The target is a DUF5615 domain-containing protein from Runella, and the chain modelled here is: MKFLLDENLPSYYSEVFCIDKNHEGFHVSDYGLTNTPDDVIRVFAQANGFTIVTFDLDFSRLAALNNEAKPSVLTFRTSKMSKTFLKSFVENHLSELLPYLETGATVTVDDRKIRIKQLPF
The binder is a 63-residue minibinder, and its starting sequence is: MITFRRRLATGIVLVPPVRESDGYLVANTRVEGTPKPELLGELWREIDRFQDESAEIVRRLLQ

Predicted complex (target, then binder):
């Protein structure tokens, strides 16, 4: 699965998703999409088979309002965000989320919950 | 796994299986019915509220 990290995450965090040959991590800066409207990034991610990874709810809200299966969105709303936290989360939880991200979902992670909303509604 | 159902006034049914996974409560919601496009923003918020309520119920049952 290909993951596209939004501007609000450090670009070097994308390597967390390069766990094995089954997954790849990218940052919007890899495609010259910094300072780009969120809906343009959403359409790019849809066209290129990316799951969006972000630290704000803007992409999840756009996904809901557009009500299309793809792109899937993985949103972190945790009190802390470090590369160590993200690596641990991916190692421990990404496999259980993959079926939903592959078929289409918004997934939001806070300190105590993982919220999965399957798309389309 | 614990499953809840809620019927909204619009006839839309929310179904969240809620389970525990390694320190997280996992709330997975599927929508049954066909939501009108003008209601998608409200539905998004309703799903969040339903997931919060369902997770709280499960948390109490696991204590």
């Amino acid at each position: 699965m290909k993951f596209l990290l939004d501007e609000n995450l450090p670009s070097y965090y994308s390597e967390v998703f390069c766990i094995d040959k089954n997954h790849e991590g990218f940052h919007v800066s890899d495609y010259g999409l910094t300072n780009t409207p969120d809906d343009v990034i959403r359409v790019f991610a849809q066209a290129n088979g990316f799951t969006i990874v972000t630290f704000d709810l803007d992409f999840s809200r756009l996904a809901a309002l557009n009500n299309e299966a793809k792109p899937s969105v993985l949103t972190f709303r945790t009190s802390k965000m470090s590369k160590t936290f993200l690596k641990s989360f991916v190692e421990n939880h990404l496999s259980e989320l993959l079926p939903y991200l592959e078929t289409g979902a918004t997934v939001t992670v806070d300190d105590r919950k993982i919220r999965i909303k399957q798309l389309p509604f | 796994m614990i499953t809840f159902r809620r019927r909204l006034a619009t006839g839309i049914v929310l179904v969240p299986p809620v389970r525990e996974s390694d320190g997280y409560l996992v709330a997975n919601t599927r929508v049954e019915g066909t939501p009108k496009p003008e209601l998608l923003g409200e539905l998004w918020r309703e799903i969040d509220r339903f997931q919060d309520e369902s997770a709280e119920i499960v948390r109490r049952l696991l204590q």

No binding measurements stand behind what follows: every structure and every outcome was computed.

In the starting model, the binder's third strand lay along the target strand that runs from Arg112 to Gln118. Binder residues Leu25, Ala27 and Thr29 bonded to it backbone to backbone, while Tyr24 and Asn28 reached out with their side chains. The binder's first helix crossed the same region. Its Asp48 and Asp52 faced the target's Lys113, Arg115 and Lys117, and its Leu40, Leu43 and Ile47 helped to cover the target's Phe121. At the other edge, the binder's Arg19 and Ser21 met the target's Glu96, and Asp22 sat against His93. Each trial below altered the incumbent, meaning the best design up to that point.

Trial 1 took the starting design as its incumbent. With Asp22→Lys, the predicted affinity of the binder for the target rose. Asp22, in a loop, had rested on the target's His93 alone, whereas Lys22 lay against both Asn92 and His93. The longer side chain probably helped by covering more of this edge. The change was carried forward.

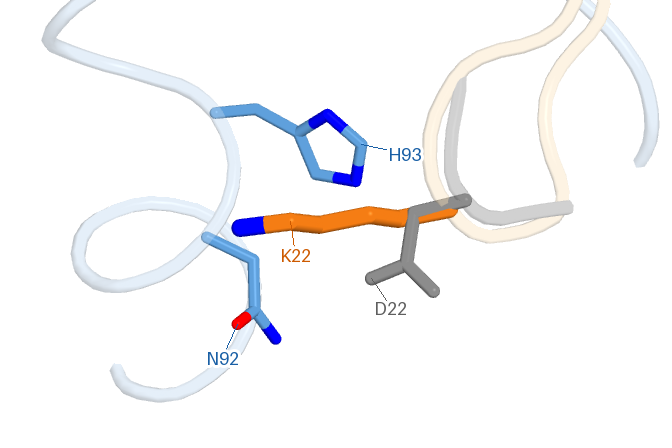
Binder change Asp22→Lys beside the target's Asn92 and His93, with the old side chain in gray, the new one in orange and the target's residues in blue. Here and below, any dashes link polar atoms that lie close in one sampled model; the discussion ignores those that don't recur across predictions.

In trial 2, Arg19→Phe, Pro35→Lys, Leu40→Glu and Arg59→Glu were introduced into the binder together, and binding to the target was predicted to weaken greatly. Arg19 had formed a salt bridge with the target's Glu96, Pro35 and Leu40 had covered Phe121, and Arg59 had sat close to Arg112, a like charge. The model could not place the variant reliably, so its new contacts are unknown. One likely cost is that Phe19 has no charge to offer Glu96, but the four changes cannot be separated. The incumbent stayed.

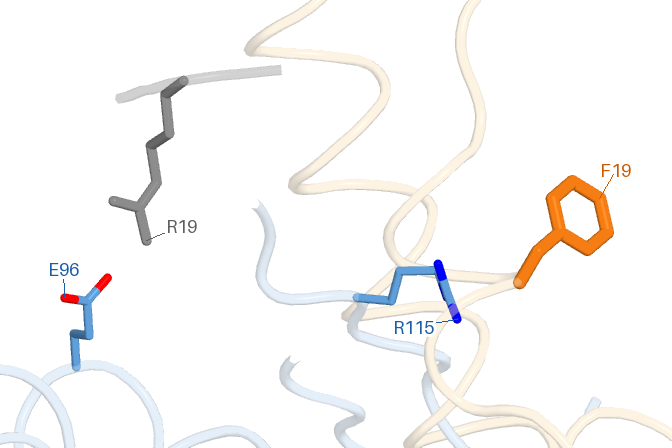
Binder change Arg19→Phe, laid onto the earlier pose, with the target's Glu96 and Arg115.

Trial 3 introduced Pro17→Ala, on strand 2, and Leu39→Ala, on the first helix; together they improved predicted binding to the target. Neither position touched the target steadily before or after. Asp48 regained a backbone hydrogen bond to the target's Arg115, while Arg30, Trp44 and Asp52 each lost a contact. The contacts do not explain the gain, and the pair went forward together.

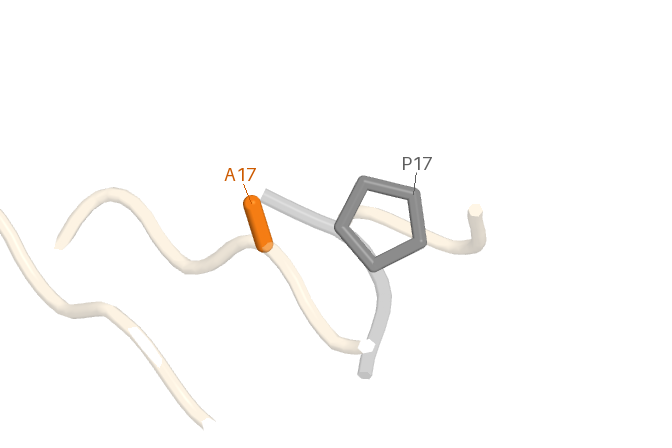
Binder change Pro17→Ala, with no target residue close enough to be drawn.

For trial 4's Pro16→Asn, Thr34→Ile, Gly41→Ala and Glu46→Asp, the model expected binding to rise. Residue 41, on the helix, grazed the target's Leu65 both before and after, and the other three had no steady contact either way. Arg30 settled against Gln118 again, while Leu40 let go of Phe121. Such small shifts do not account for the result. All four changes joined the incumbent.

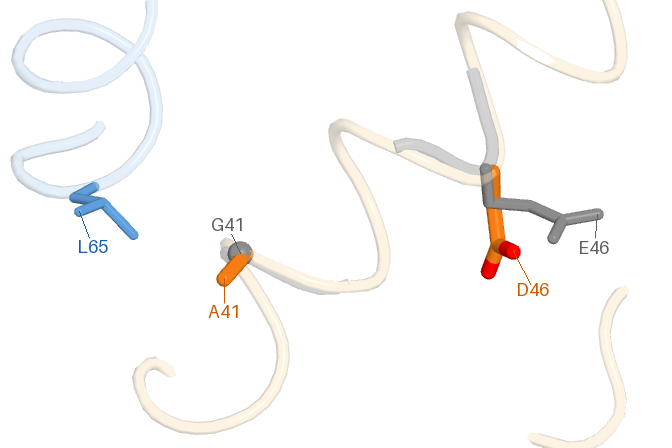
Binder changes Gly41→Ala and Glu46→Asp near the target's Leu65.

Trial 5 worked on the third strand. With Arg30→Pro and Val31→Ala, the predicted affinity of the binder for the target fell steeply. Arg30 had lain against the target's Gln118 and Val31 against Phe121, but no trustworthy placement emerged for the variant. Ala31 is smaller and may have offered Phe121 too little surface, though Pro30 could equally be to blame. The incumbent was kept.

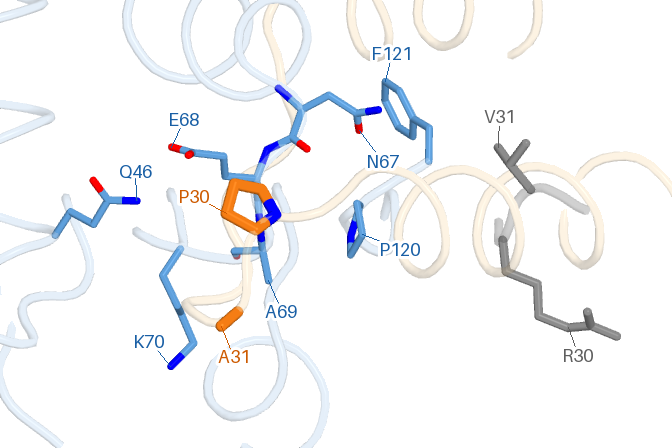
Binder changes Arg30→Pro and Val31→Ala, laid onto the earlier pose, with target residues including Asn67 and Phe121.

In trial 6, Lys22→Tyr and Val31→Tyr were introduced into the binder, and binding to the target was predicted to weaken greatly. In the incumbent, the Lys22 side chain hydrogen-bonded to the backbone of the target's Asn92 and also lay on His93, while Val31 covered Phe121. The variant's pose was too uncertain to read. Tyr31 may have been too bulky for its place, but the trial does not separate the two changes. The incumbent stood.

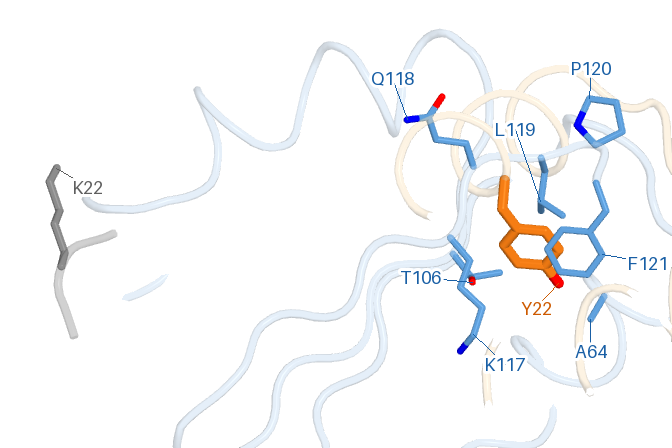
Binder change Lys22→Tyr, laid onto the earlier pose, with target residues including Lys117, Gln118 and Phe121.

Trial 7 introduced Thr29→Asn and Arg30→Lys, neighbors on the third strand, and this pair severely impaired predicted binding to the target. Thr29 had paired backbone to backbone with the target's Ile116 and Gln118, and Arg30 had rested on Gln118. Both replacements are polar, and Lys30 even keeps the positive charge, so the old contacts offer no clear reason. The new ones could not be modelled with confidence. The incumbent did not change.

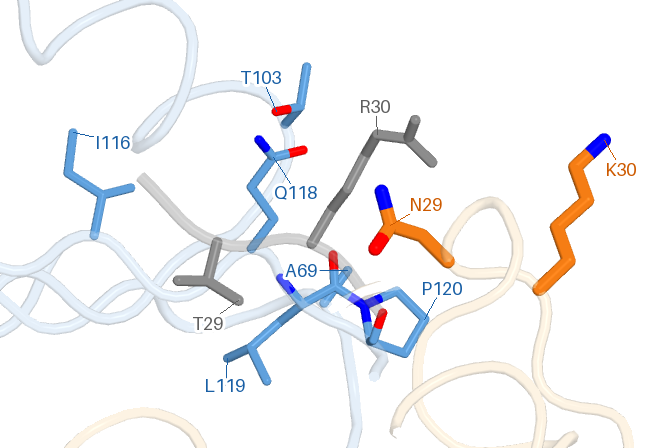
Binder changes Thr29→Asn and Arg30→Lys, laid onto the earlier pose, with target residues including Ile116 and Gln118.

For trial 8's Gly33→Ile, Leu40→Val, Ala41→Val and Gln51→Arg, the model expected binding to fall sharply. Gly33 had only grazed the target's Phe121 and Ala41 its Leu65, while Leu40 had covered Leu65 and Asn67. The Gln51 side chain had hydrogen-bonded to the backbone of Ile116 and lain against Arg115. Arg51 would bring a positive charge toward Arg115, a plausible source of repulsion, but the pose was unreliable and the blame is shared. The incumbent remained.

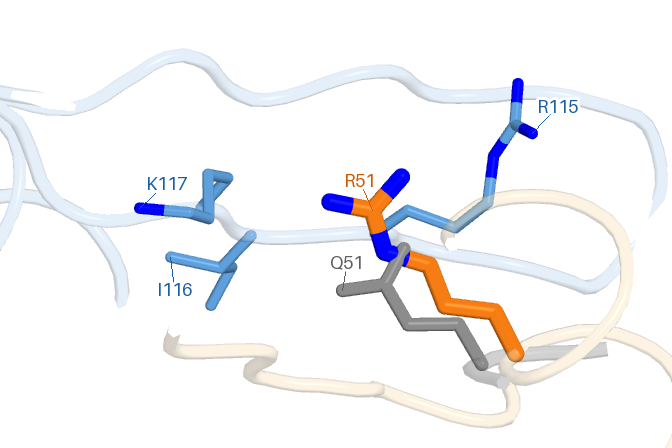
Binder change Gln51→Arg near the target's Arg115, Ile116 and Lys117.

Trial 9 was a single change. With Asn28→Asp, the predicted affinity of the binder for the target stayed about where it was. Asn28, on the third strand, had hydrogen-bonded to the target's Tyr100 and Gln118 and rested on Tyr100 and Ile116. Asp28 kept all of these contacts, probably because it is close to Asn in size and also polar. The incumbent was retained.

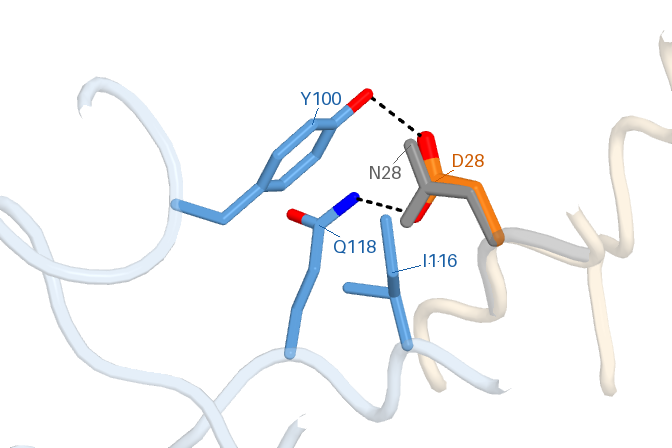
Binder change Asn28→Asp with the target's Tyr100, Ile116 and Gln118.

In trial 10, Asn28→Asp and Val31→Ala were introduced into the binder together, and binding to the target was predicted to weaken greatly. Asp28 lost its hydrogen bonds, Ala31 only grazed the target's Phe121, and Leu43 came away from Phe121 too. Since Asp28 alone had been nearly neutral, the added loss points to Ala31, perhaps because it is too small to cover Phe121. The incumbent held its place.

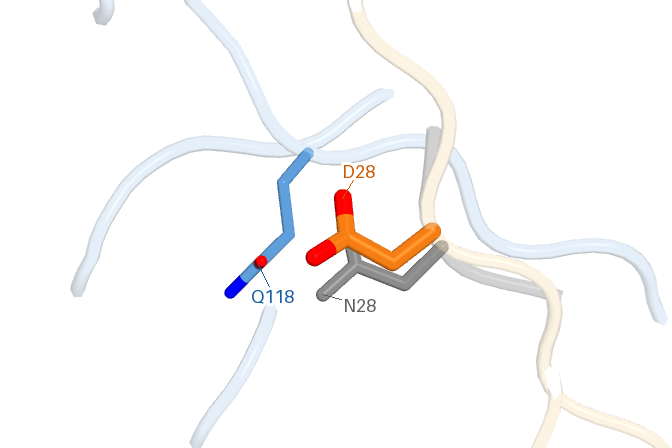
Binder change Asn28→Asp, with the old binder laid onto the new pose, near the target's Gln118.

Trial 11 introduced Ser21→Lys, Lys22→Arg, Leu25→Val and Ile47→Pro, and the set severely impaired predicted binding to the target. Ser21 had hydrogen-bonded to the target's Glu96, Lys22 had held Asn92 and His93, Leu25 had paired through its backbone with Arg112 and Ile114, and Ile47 had covered Lys117 and Phe121. The variant could not be placed dependably. Pro47 may have disturbed the helix, since proline lacks a backbone hydrogen that helices use, but nothing here isolates it. The incumbent carried on.

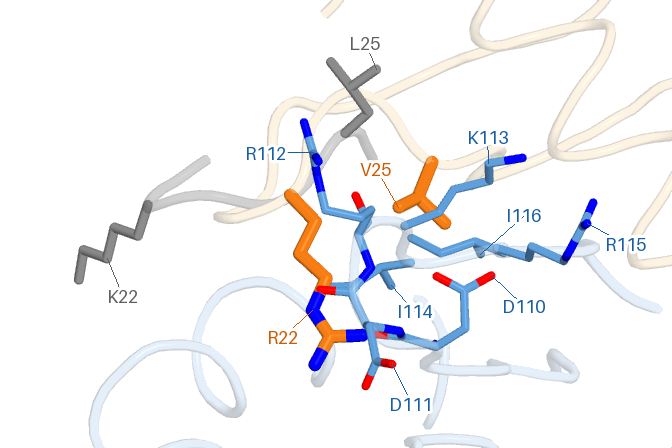
Binder changes Lys22→Arg and Leu25→Val, laid onto the earlier pose, with target residues including Arg112 and Ile114.

For trial 12's Gly33→Val and Ile47→Asn, the model expected binding to fall sharply. Gly33 had barely met the target's Phe121, whereas Ile47 had lain across both Phe121 and Lys117. Polar Asn47 is probably a poorer match for the greasy Phe121, although Val33 may have contributed and the pose was not reliable. The incumbent stayed in place.

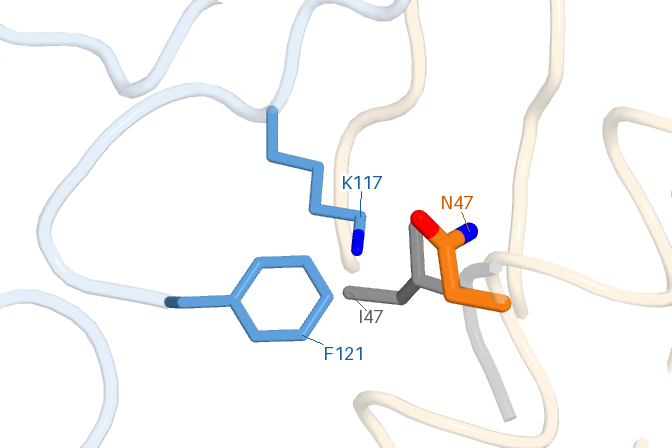
Binder change Ile47→Asn with the target's Lys117 and Phe121.

Trial 13 combined three strand changes with one on the helix. With Tyr24→Val, Leu25→Glu, Val31→His and Leu40→Phe, the predicted affinity of the binder for the target fell steeply. Tyr24 had spread over six target residues, from Phe89 to Ile114, Leu25 had paired by its backbone, Val31 had covered Phe121, and Leu40 had covered Leu65 and Asn67. No dependable pose came back. His31, being more polar, may suit Phe121 less well than Val, but the four effects are tangled. The incumbent was unchanged.

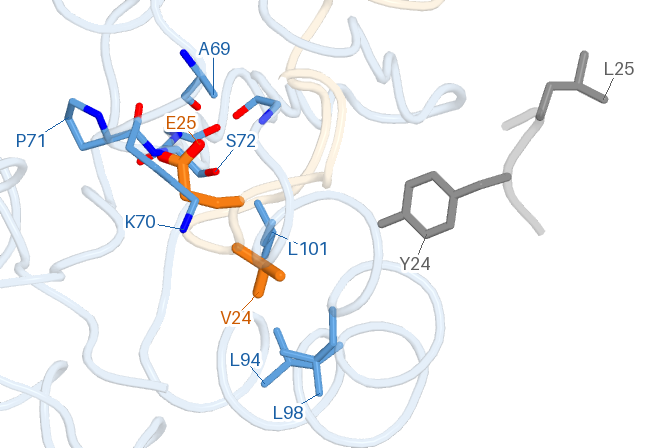
Binder changes Tyr24→Val and Leu25→Glu, laid onto the earlier pose, with target residues including Lys70, Leu94 and Leu98.

In trial 14, Tyr24→Glu and Trp44→Gln were introduced into the binder, and binding to the target was predicted to stay about the same. Glu24 kept only His93 and Ile114 of Tyr24's six target neighbors, and Gln44 kept only Ala64 where Trp44 had also covered Arg61 and Lys117. In return, the binder's Glu56 formed a salt bridge with the target's Arg112, and Gln51 hydrogen-bonded to Arg115. These new polar contacts may have offset the losses. The incumbent was kept.

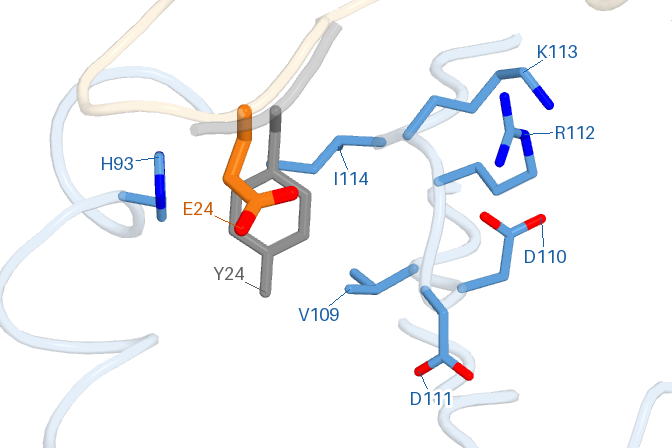
Binder change Tyr24→Glu with target residues including His93, Arg112 and Ile114.

Trial 15 introduced Ala27→Leu on the third strand and Asp52→Glu on the helix, and the pair had almost no effect on predicted binding to the target. Leu27 kept its backbone pairing with the target's Ile114 and Ile116 and added contact with Lys113, while Ala55 lost its own contact there. Glu52 kept the salt bridges to Lys113 and Arg115, as expected from its matching charge. The incumbent remained.

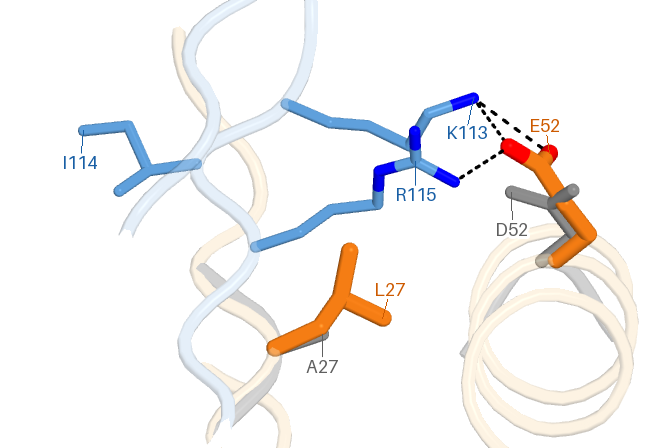
Binder changes Ala27→Leu and Asp52→Glu with the target's Lys113, Ile114 and Arg115.

For trial 16's Leu40→Ile and Asp48→Asn, both on the helix, the model expected binding to fall sharply. Ile40 lost steady contact with the target's Leu65 and Asn67. Asp48 had formed salt bridges with Arg115 and Lys117, plus a backbone hydrogen bond to Arg115; Asn48 kept only a hydrogen bond to Lys117 and a contact with Ala64. Losing the negative charge probably hurt, though Ile40 may share the cost. The incumbent stood.

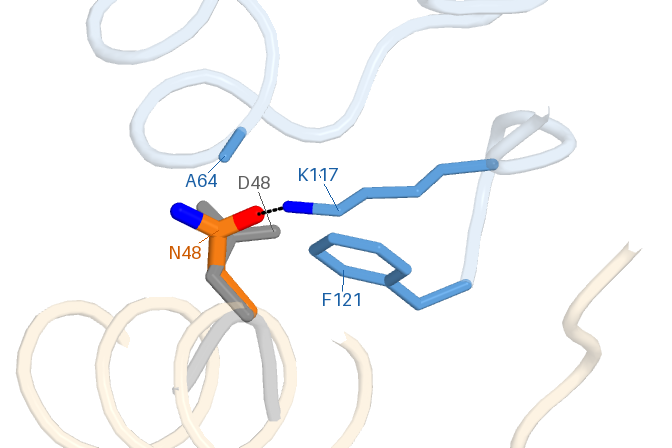
Binder change Asp48→Asn, with the old binder laid onto the new pose, near the target's Ala64, Lys117 and Phe121.

Trial 17 spanned both edges of the site. With Arg19→His, Tyr24→Trp, Leu25→Tyr and Leu40→Arg, the predicted affinity of the binder for the target fell, though less drastically than in the worst trials. Trp24 exchanged the target's Phe89 for Phe85, Tyr25 kept its backbone pairing, and Arg40 gained hydrogen bonds to Leu65 and Asn67. His19 kept only a hydrogen bond to Glu96 where Arg19 had made a salt bridge, which may explain part of the loss. The incumbent was not replaced.

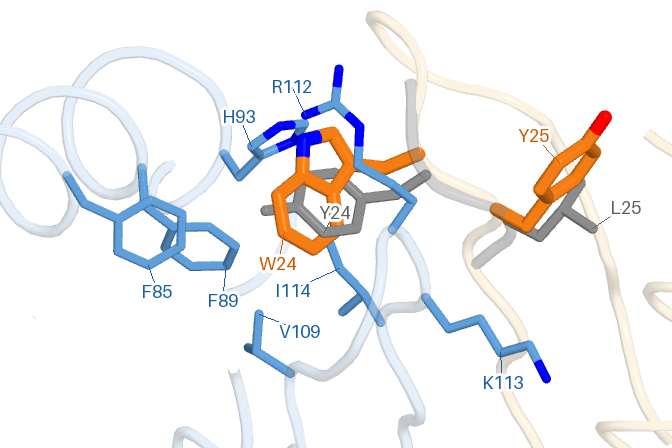
Binder changes Tyr24→Trp and Leu25→Tyr with target residues including Phe85, Phe89 and Arg112.

The best design overall was therefore the one left by trial 4, carrying the changes from trials 1, 3 and 4. It was predicted to bind far better than the starting design, and its sequence is: MITFRRRLATGIVLVNAVRESKGYLVANTRVEGIPKPEALAELWRDIDRFQDESAEIVRRLLQ

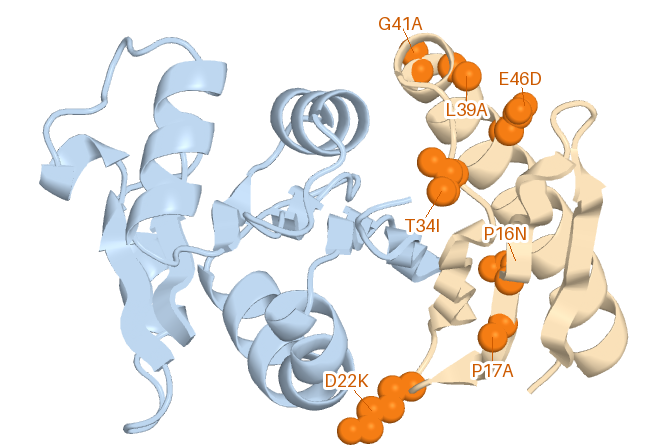
The whole final complex, with the target in pale blue, the binder in pale orange and the side chains that differ from the start as orange spheres.

For this target, the predictions favor a binder strand that pairs backbone to backbone with the stretch from Arg112 to Gln118. Beside it, position 28 wants a small polar side chain that can hydrogen-bond to Tyr100 and Gln118; Asn and Asp did about equally well. Position 31 wants Val against Phe121. Ala there has the clearest evidence against it, while Tyr and His appeared only in losing combinations.

On the helix, the target's Lys113, Arg115 and Lys117 call for negative charge. Asp is favored at 48, and either Asp or Glu seems to serve at 52. Greasy side chains suit 40 and 47, with Leu and Ile the safest choices, since every replacement tried at either position came in a losing set. Gln is the safer choice at 51, where Arg would face a like charge.

At the far edge, Arg19 suits Glu96, and Lys22, which helped on its own, suits Asn92 and His93. Positions 24 and 44 looked more forgiving, because Glu24 and Gln44 together cost little, even though Val24 and Trp24 sat in losing sets. Finally, positions with little or no contact still deserve attention: the changes at 16, 17, 34, 39, 41 and 46 came with predicted gains that the contacts cannot explain, and none of them was tested alone.